# Mutating a nanobody against a phage tail assembly protein

The target is a phage tail assembly protein from Xanthomonadaceae.

Target sequence: MTELTTIVAAERAIDIKHPATEAAVGLRITLLPDSHPKVRAASRKALNERLMGKGKLTAEKMEQGRMDMLVASVGAWEWKGDLTFHGAKPPLTDDALQKVLKELPWIGEQIDAELGNRAEFFRSADGEDL

Starting nanobody, numbered sequentially along the chain: ELQLVESGGGLVQAGGSLTVSCAASGFTRRFFTDGWSRQAPGKERELVAGIDSVGDTAYADTVKGRFTISRDNAKNTLYLQMNSLKPEDTAMYYCAREDGRFFGAFDGRIYWGQGTQVTVSG

The two are predicted to dock like this:
């Protein structure tokens, strides 16, 4: 018997892959579902900001909106093995993540692609229907 | 192919009401961020209403309280209910759909319809 209230979106982790070889580089990122309160708050803020700007959509404004949503959609990260960023394994902060994404845009492309795989957020911790 | 088709535009008296619709077809994902923009002659296109993937809505100040965006996912249709219309609401109205969470991929995949004209006289 399936309980309807267990069919909910949950966090999921992804492994960032080398863009040429597709091998995992050692950065594991936890993605938040779009129903997560942090993501919902960021989405409302981004929508309101676009609408408060007299409706003018600029490339800079669209790019900042994308960055804000990527940053809000990451709940954790793990730096495995000897992988570092500028010699360190920084804790997750909005600023640290933004710096990674600005310097290495291909990481953001992988995150964005996985955020679009909405069905993957509906797998239980066991990977099965309950 | 991916397609957005607006309908329901027309001529209406100031103070009147009108609903425009946007039928979406060919989209395989089920969760979208959608919106309505408008463009008056000689002006830049402006976003007037948005609805995110979980159904939260937002509005431009110029339409807040008068316009309501809604979405029927079963019919794959987006609506804009416009009340208390003013001559300055005269514009071509475009629906937009973002494939992805909030403006989707970094490649900027926002899909637009061809538009429906709303003309408010008086």
């Amino acid at each position: 018997m399936t309980e309807l209230t267990t069919i909910v979106a949950a966090e999921r982790a992804i492994d960032i892959k080398h863009p040429a070889t597709e091998a995992a580089v050692g950065l594991r990122i936890t993605l938040l579902p779009d129903s997560h309160p942090k993501v919902r708050a960021a989405s409302r803020k981004a929508l309101n900001e676009r609408l408060m700007g007299k409706g003018k959509l600029t490339a800079e404004k669209m790019e900042q909106g994308r960055m804000d949503m990527l940053v809000a959609s990451v709940g954790a990260w793990e730096w495995k093995g000897d992988l570092t960023f500028h010699g360190a394994k920084p804790p997750l902060t909005d600023d640290a993540l933004q710096k990674v994404l600005k310097e290495l845009p291909w990481i953001g492309e992988q995150i964005d692609a996985e955020l679009g795989n909405r069905a993957e957020f509906f797998r239980s911790a066991d990977g099965e229907d309950l | 192919e991916l397609q957005l088709v607006e309908s329901g535009g027309g001529l209406v008296q100031a103070g009147g009401s009108l609903t425009v619709s946007c039928a979406a077809s060919g989209f395989t994902r089920r969760f979208f961020t959608d919106g309505w923009s408008r463009q008056a002659p000689g002006k830049e296109r402006e976003l007037v209403a948005g609805i995110d993937s979980v159904g939260d809505t937002a509005y431009a100040d110029t339409v807040k309280g008068r316009f309501t965006i809604s979405r029927d996912n079963a019919k794959n249709t987006l609506y804009l209910q416009m009340n208390s219309l003013k001559p300055e609401d005269t514009a071509m109205y475009y629906c937009a759909r973002e494939d992805g969470r909030f403006f989707g991929a970094f490649d900027g995949r926002i899909y637009w319809g061809q538009g429906t004209q709303v003309t408010v006289s008086g």

Nothing here is measured: every structure and every effect on binding is a computed prediction.

## R29S and A105N

The binder's Arg29, in the CDR1 loop, grazes target Gly116, while Ala105 in CDR3 makes a backbone hydrogen bond to target Asp112. Do R29S and A105N compromise binding relative to the starting nanobody?

Yes, predicted binding suffers. The variant has no reliable pose on the target, so neither mutation can be singled out. The starting nanobody remains the working design, on which the next trial builds.

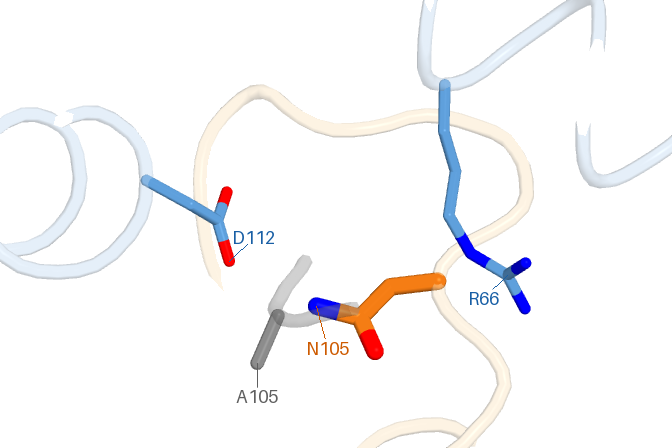
A105N overlaid on the earlier pose near target Arg66 and Asp112, with the old side chain gray, the new one orange and target residues blue. Each close-up shows one of several predicted models, with close polar atoms joined by dashes; the text goes by what most predictions agree on, which may be fewer bonds.

## R101I and F103L

In CDR3, Arg101 rests against target Leu115 and Phe103 against target Arg50. What do R101I and F103L do to affinity?

They are predicted to reduce it, and the binder's placement becomes uncertain. The loop gives up both a positive charge and an aromatic ring, and either loss could matter. Both mutations are dropped.

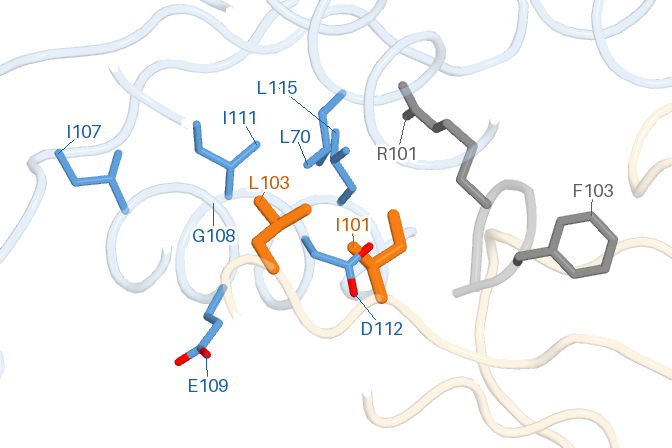
R101I and F103L overlaid on the earlier pose, with target Leu70, Asp112 and Leu115.

## F106W and I110F

Phe106 in CDR3 lies against target Arg66, Leu70, Gly108 and Glu109, and the binder's Ile110 just reaches target Met62. Would you expect F106W and I110F to destabilise the complex?

Yes, the modelled complex is likely destabilised, and no clear pose emerges. Both side chains grow, so crowding is one possible cause. The working design stays as it is.

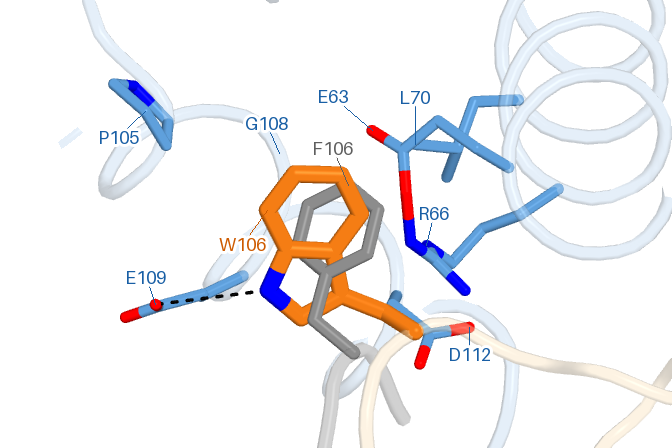
F106W among target Arg66, Leu70, Gly108 and Glu109.

## A58V

Ala58 in CDR2 sits against the target's Leu47, on a helix. Would A58V leave the nanobody binding any differently?

Yes, it is predicted to bind far more weakly, with no dependable pose. Valine adds only two methyl groups, but it branches right beside the backbone, where this close approach to the helix may leave little room. Alanine stays.

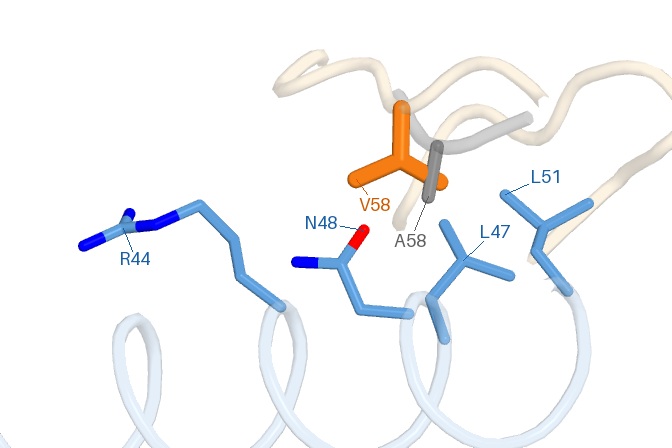
A58V beside target Arg44, Leu47, Asn48 and Leu51.

## R101V and F103L

This trial returns to the binder's Arg101 and Phe103, which contact target Leu115 and Arg50 respectively. Does pairing R101V with F103L compromise binding?

Yes, computed binding is weaker, and the pair is discarded without a trustworthy pose to explain why. Both trials at these positions share F103L, which casts suspicion on losing the ring, though neither isolates it.

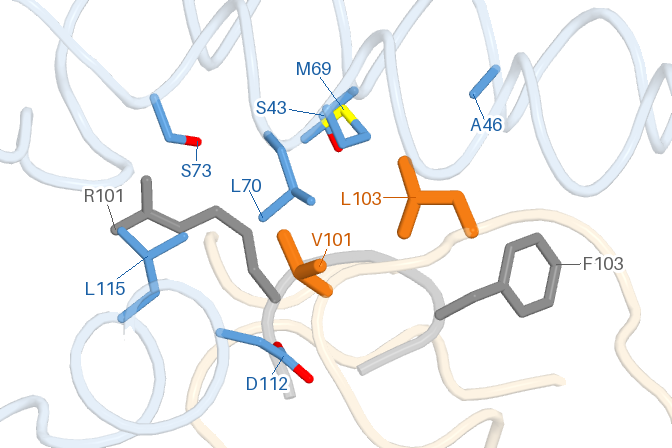
R101V and F103L with target Met69, Leu70, Asp112 and Leu115.

## A58E and R101H

The binder's Ala58 and Arg101 each touch a target leucine, Leu47 and Leu115 respectively. What happens to affinity with A58E and R101H?

Predicted affinity falls sharply, and neither mutation is kept. The new contacts are uncertain, but a charged glutamate beside a leucine is plausibly costly, since it would shed water without gaining a partner. The histidine may also contribute.

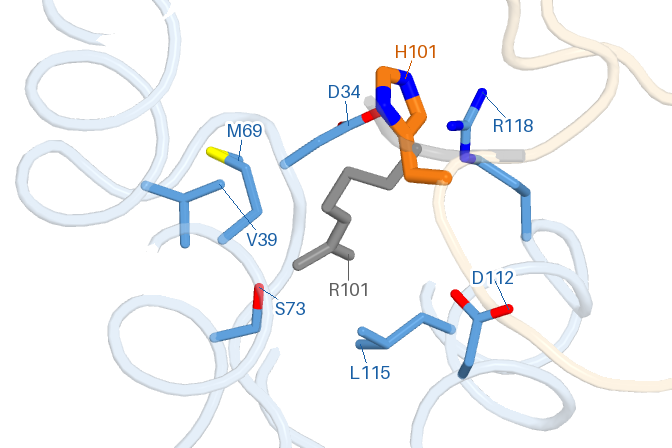
R101H overlaid on the earlier pose, near target Asp34, Asp112 and Leu115.

## G100Y and F102N

In CDR3, Gly100 makes no lasting target contact, while Phe102 leans on target Arg50 and Met69. Should we expect G100Y and F102N to destabilise the complex?

Yes, the prediction points to a less stable complex, without a settled pose. Adding a ring at one position and removing one at another may reshape the loop unfavourably. The working design is unchanged.

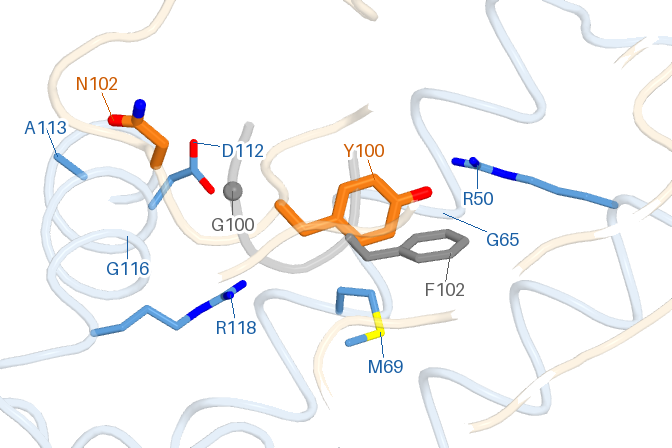
G100Y and F102N overlaid on the earlier pose, with target Arg50, Met69 and Asp112.

## R29N and F103R

The binder's Arg29 brushes target Gly116, and its Phe103 lies against target Arg50. Would R29N and F103R change how well it binds?

Yes, it is expected to bind more weakly, so both are set aside. No pose is reliable enough to show the cause, though a charged side chain may be a poor substitute for the nonpolar ring at 103.

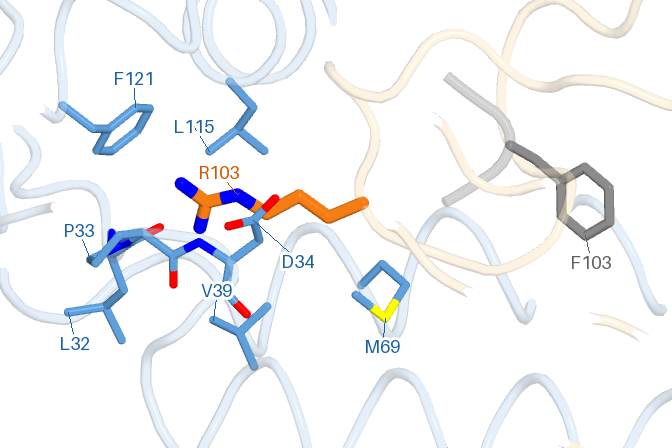
F103R overlaid on the earlier pose, near target Asp34, Val39, Met69 and Leu115.

## D56M and F106Q

Asp56 in CDR2 forms salt bridges with target Arg40 and Arg44, and the binder's Phe106 covers the patch around target Leu70. Do D56M and F106Q compromise binding?

Yes, modelled binding worsens and the pose is unresolved. Methionine cannot form salt bridges, and glutamine is much more polar than phenylalanine, so either could be responsible. Neither goes forward.

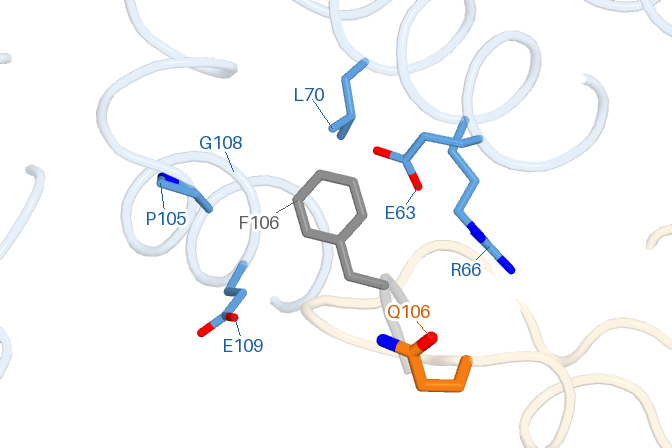
F106Q overlaid on the earlier pose, with target Arg66, Leu70 and Glu109.

## A58D and Y59R

In CDR2, Ala58 meets target Leu47 and Tyr59 lightly touches target Leu51. What do A58D and Y59R do to affinity?

They greatly reduce it in the prediction, and the pair is rejected. The variant cannot be placed with confidence, but bringing two charges to a leucine-rich stretch of helix is a likely mismatch.

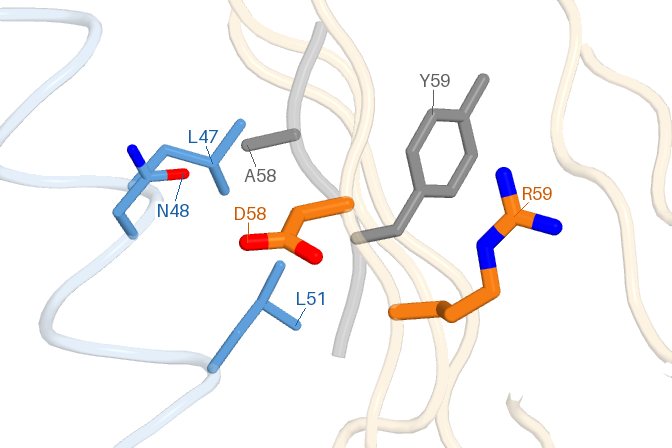
A58D and Y59R beside target Leu47, Asn48 and Leu51.

## R29P and R101V

The binder's Arg29 skims target Gly116, while its Arg101 contacts target Leu115. Would you expect R29P and R101V to destabilise the complex?

Yes, computed stability is likely lower, and the binding geometry is unclear. Proline restricts the backbone and could distort CDR1, but its effect cannot be separated from the valine's. Both arginines stay.

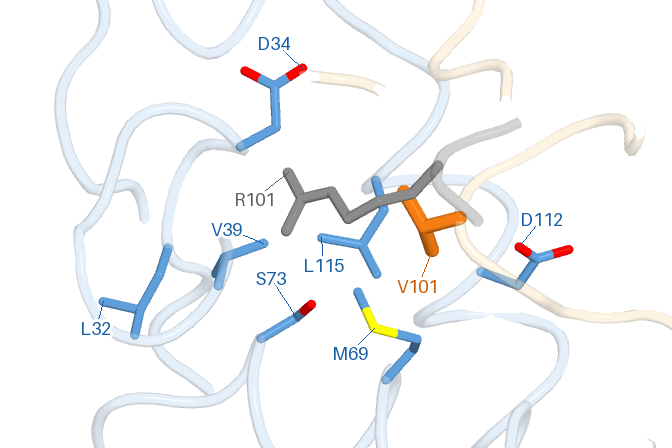
R101V with target Asp34, Met69, Asp112 and Leu115.

## R29H and D56I

The binder's Arg29 has only a marginal contact with target Gly116, whereas its Asp56 pairs with target Arg40 and Arg44. Would R29H and D56I make it bind any differently?

Yes, more weakly according to the prediction, and with no firm pose. Both trials that remove the charge at 56 fare worse, suggesting that it matters, although each carries a second mutation. The starting nanobody is still the working design.

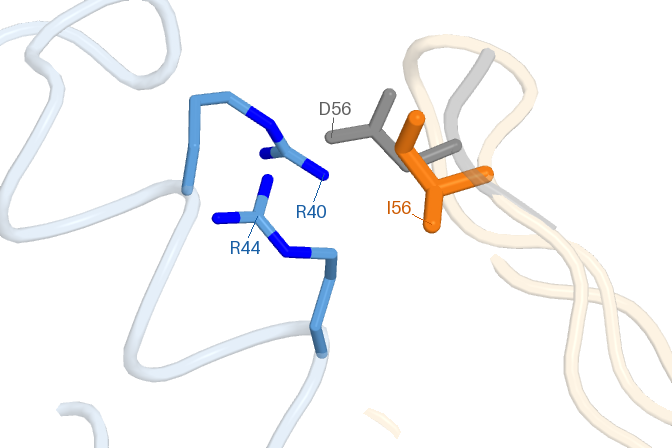
D56I next to target Arg40 and Arg44.

## A58L

Here the binder's Ala58, which touches target Leu47, becomes a leucine itself. Does A58L compromise binding?

Yes, predicted binding weakens, though less severely than with valine, and alanine is retained. The pose is again uncertain. Leucine is larger than valine, so size cannot be the whole story; branching farther from the backbone may make it less awkward in a tight space.

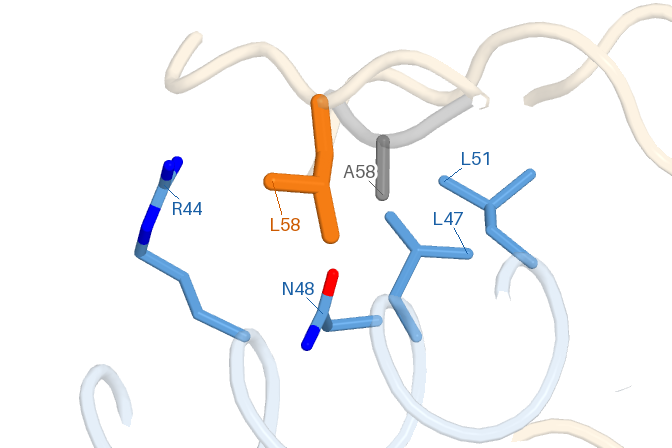
A58L beside target Arg44, Leu47, Asn48 and Leu51.

## V54F

Val54 in CDR2 nestles against target Asp34 and Arg40. What does V54F do to affinity?

It raises predicted affinity, and V54F enters the working design. Phe54 keeps both contacts and also reaches target Val39 and Ser43, so the ring probably fills space that valine leaves empty.

Other contacts shift too. The binder's Phe31 moves from target Arg118 to Met69, which the binder's Phe102 leaves. Framework Leu47 picks up target Leu57, and the binder's Ala58 gains target Leu51.

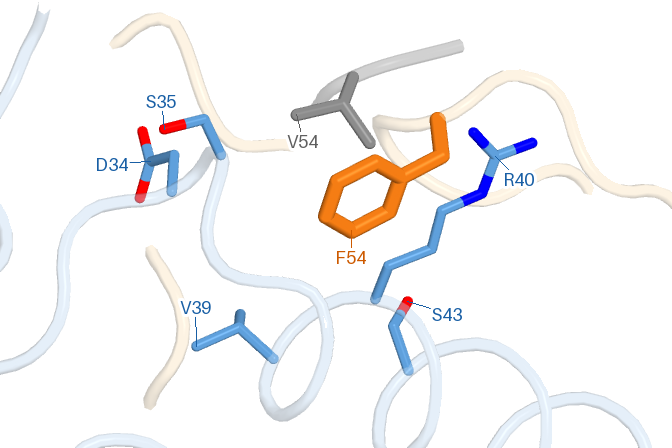
V54F among target Asp34, Val39, Arg40 and Ser43.

## G100L and D107G

Neither Gly100 nor Asp107 in CDR3 holds a consistent contact with the target. Would you expect G100L and D107G to destabilise the complex?

No, the modelled complex is likely stabilised, and both are carried forward. Leu100 settles against target Met69 and Gly107 grazes target Arg66, although the binder's Leu47 loses target Leu57 and its Ala58 loses target Asn48 and Leu51. Leucine suits a nonpolar methionine, and glycine may let the loop bend more freely, so either could supply the gain.

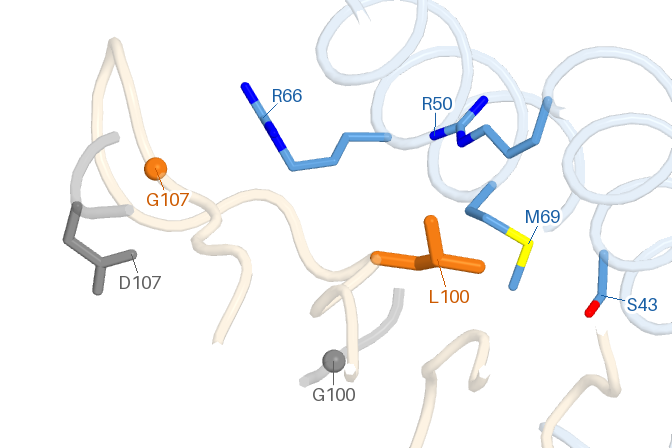
G100L and D107G near target Arg66 and Met69, with the old binder overlaid on the new pose.

## D99Q and F103Q

In the current working design, CDR3's Asp99 just reaches target Arg66, and its Phe103 now only brushes target Asp112. Would D99Q and F103Q alter binding?

Yes, it is predicted to weaken, and neither is kept. Gln99 preserves the faint contact and Gln103 has no stable one, while the binder's Ala58 regains target Leu51. These small changes do not readily explain the result, though losing a ring, or a negative charge near an arginine, might.

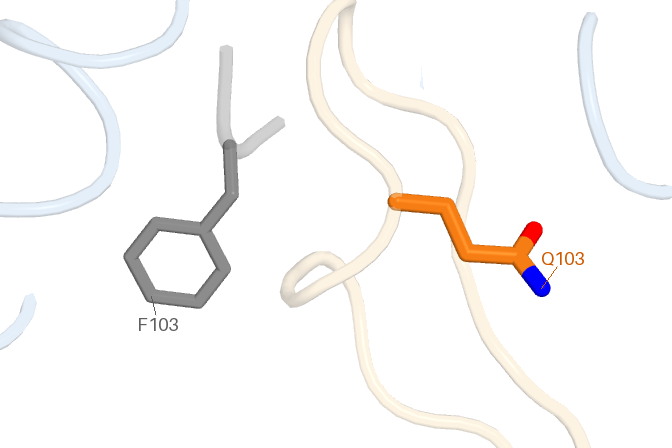
F103Q with the old binder overlaid on the new pose and no target residue close enough to draw.

## T33I and F102G

Thr33 in CDR1 lightly touches target Leu47, while the binder's Phe102 now lies on target Leu70, Gly108 and Asp112. Do T33I and F102G compromise binding?

No, predicted binding improves, and both join the working design. Ile33 presses against target Ala46 and Leu47, and the Gly102 backbone hydrogen-bonds to target Arg66 and Asp112. The binder's Asp52, Ala58 and Leu100 gain contacts with target Leu47, Leu51 and Ala46 respectively, while framework Leu47 loses its packing and backbone hydrogen bond with target Gly55.

Isoleucine probably suits the nonpolar helix face better than threonine, and glycine may let CDR3's backbone come closer. The trial cannot divide the credit.

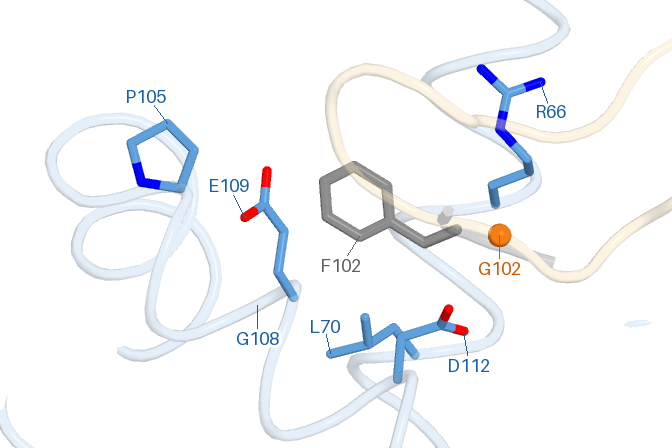
F102G with target Arg66, Leu70, Gly108 and Asp112.

## T57I and R101V

Thr57 in CDR2 skims target Leu47. The binder's Arg101 now forms a salt bridge with target Asp34 and hydrogen bonds to target Ser73 and the backbone of target Met69. What do T57I and R101V do to affinity?

They raise it in the prediction, and both are adopted. Ile57 still only skims target Leu47, and Val101 makes slight contact with target Arg66 and Asp112, which hardly explains a gain. The benefit may be indirect: the binder's Arg30 now rests on target Leu115 and Gly116, although its Leu100 loses target Ala46. R101V also appears in two rejected pairs, so either its partners there are to blame or its effect depends on the surrounding loop.

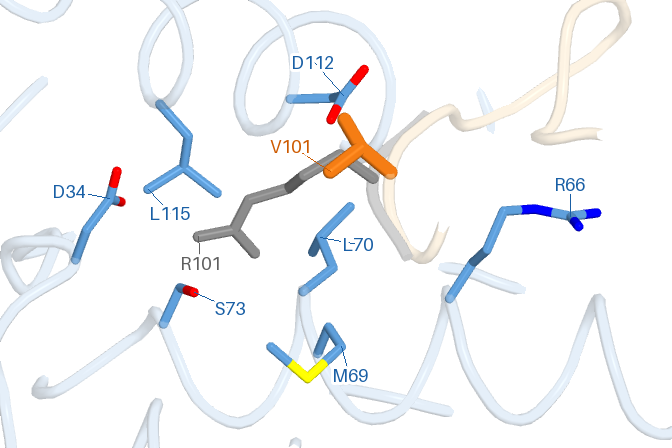
R101V with target Asp34, Arg66, Met69, Ser73 and Asp112.

## The final design

The best design combines T33I, V54F, T57I, G100L, R101V, F102G and D107G. It is predicted to bind far better than the starting nanobody, with a confidently modelled interface.

Final sequence: ELQLVESGGGLVQAGGSLTVSCAASGFTRRFFIDGWSRQAPGKERELVAGIDSFGDIAYADTVKGRFTISRDNAKNTLYLQMNSLKPEDTAMYYCAREDLVGFGAFGGRIYWGQGTQVTVSG

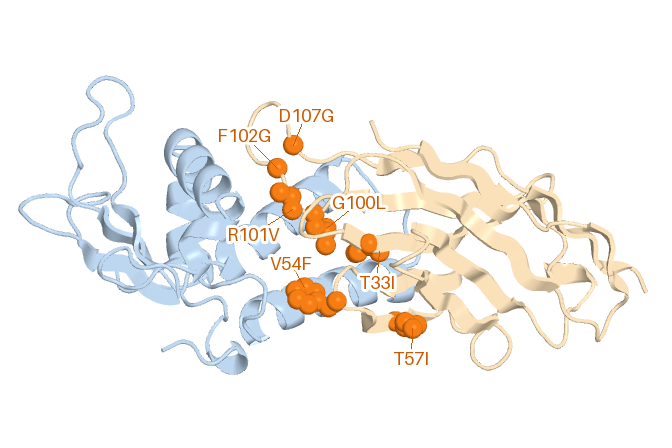
The whole final complex, with the target pale blue, the binder pale orange and side chains that differ from the start as orange spheres.

## What this target wants from a binder

The predictions favour nonpolar side chains fitted along the target's helices. That means an aromatic ring at binder position 54 against target Val39, Arg40 and Ser43, and a small alanine at 58 against target Leu47 and Leu51. These two preferences rest on single mutations. Paired mutations also support Ile33 against target Ala46 and Leu47, and Leu100 against target Gly65 and Met69.

In CDR3, the favoured arrangement has glycine at 102 and a ring at 103. The backbones of the binder's Gly102 and Gly108 hydrogen-bond to target Arg66. Its Phe103 covers a broad target patch including Met67, Leu70, Leu101 and Pro105, roughly where the binder's Phe106 starts out, which suggests that the loop has shifted.

Complementary charges surround this packing. The binder's Asp56 pairs with target Arg40, its Glu98 with target Arg50 and its Arg30 with target Asp34. Its Asp52 adds a hydrogen bond to target Ser43, and its Phe31 lies against target Asp34, Val39 and Met69.

The predictions argue most strongly against enlarging or charging binder position 58. Less directly, they discourage removing the acid at 56 or the ring at 103, since every pair that does so is predicted to bind more weakly.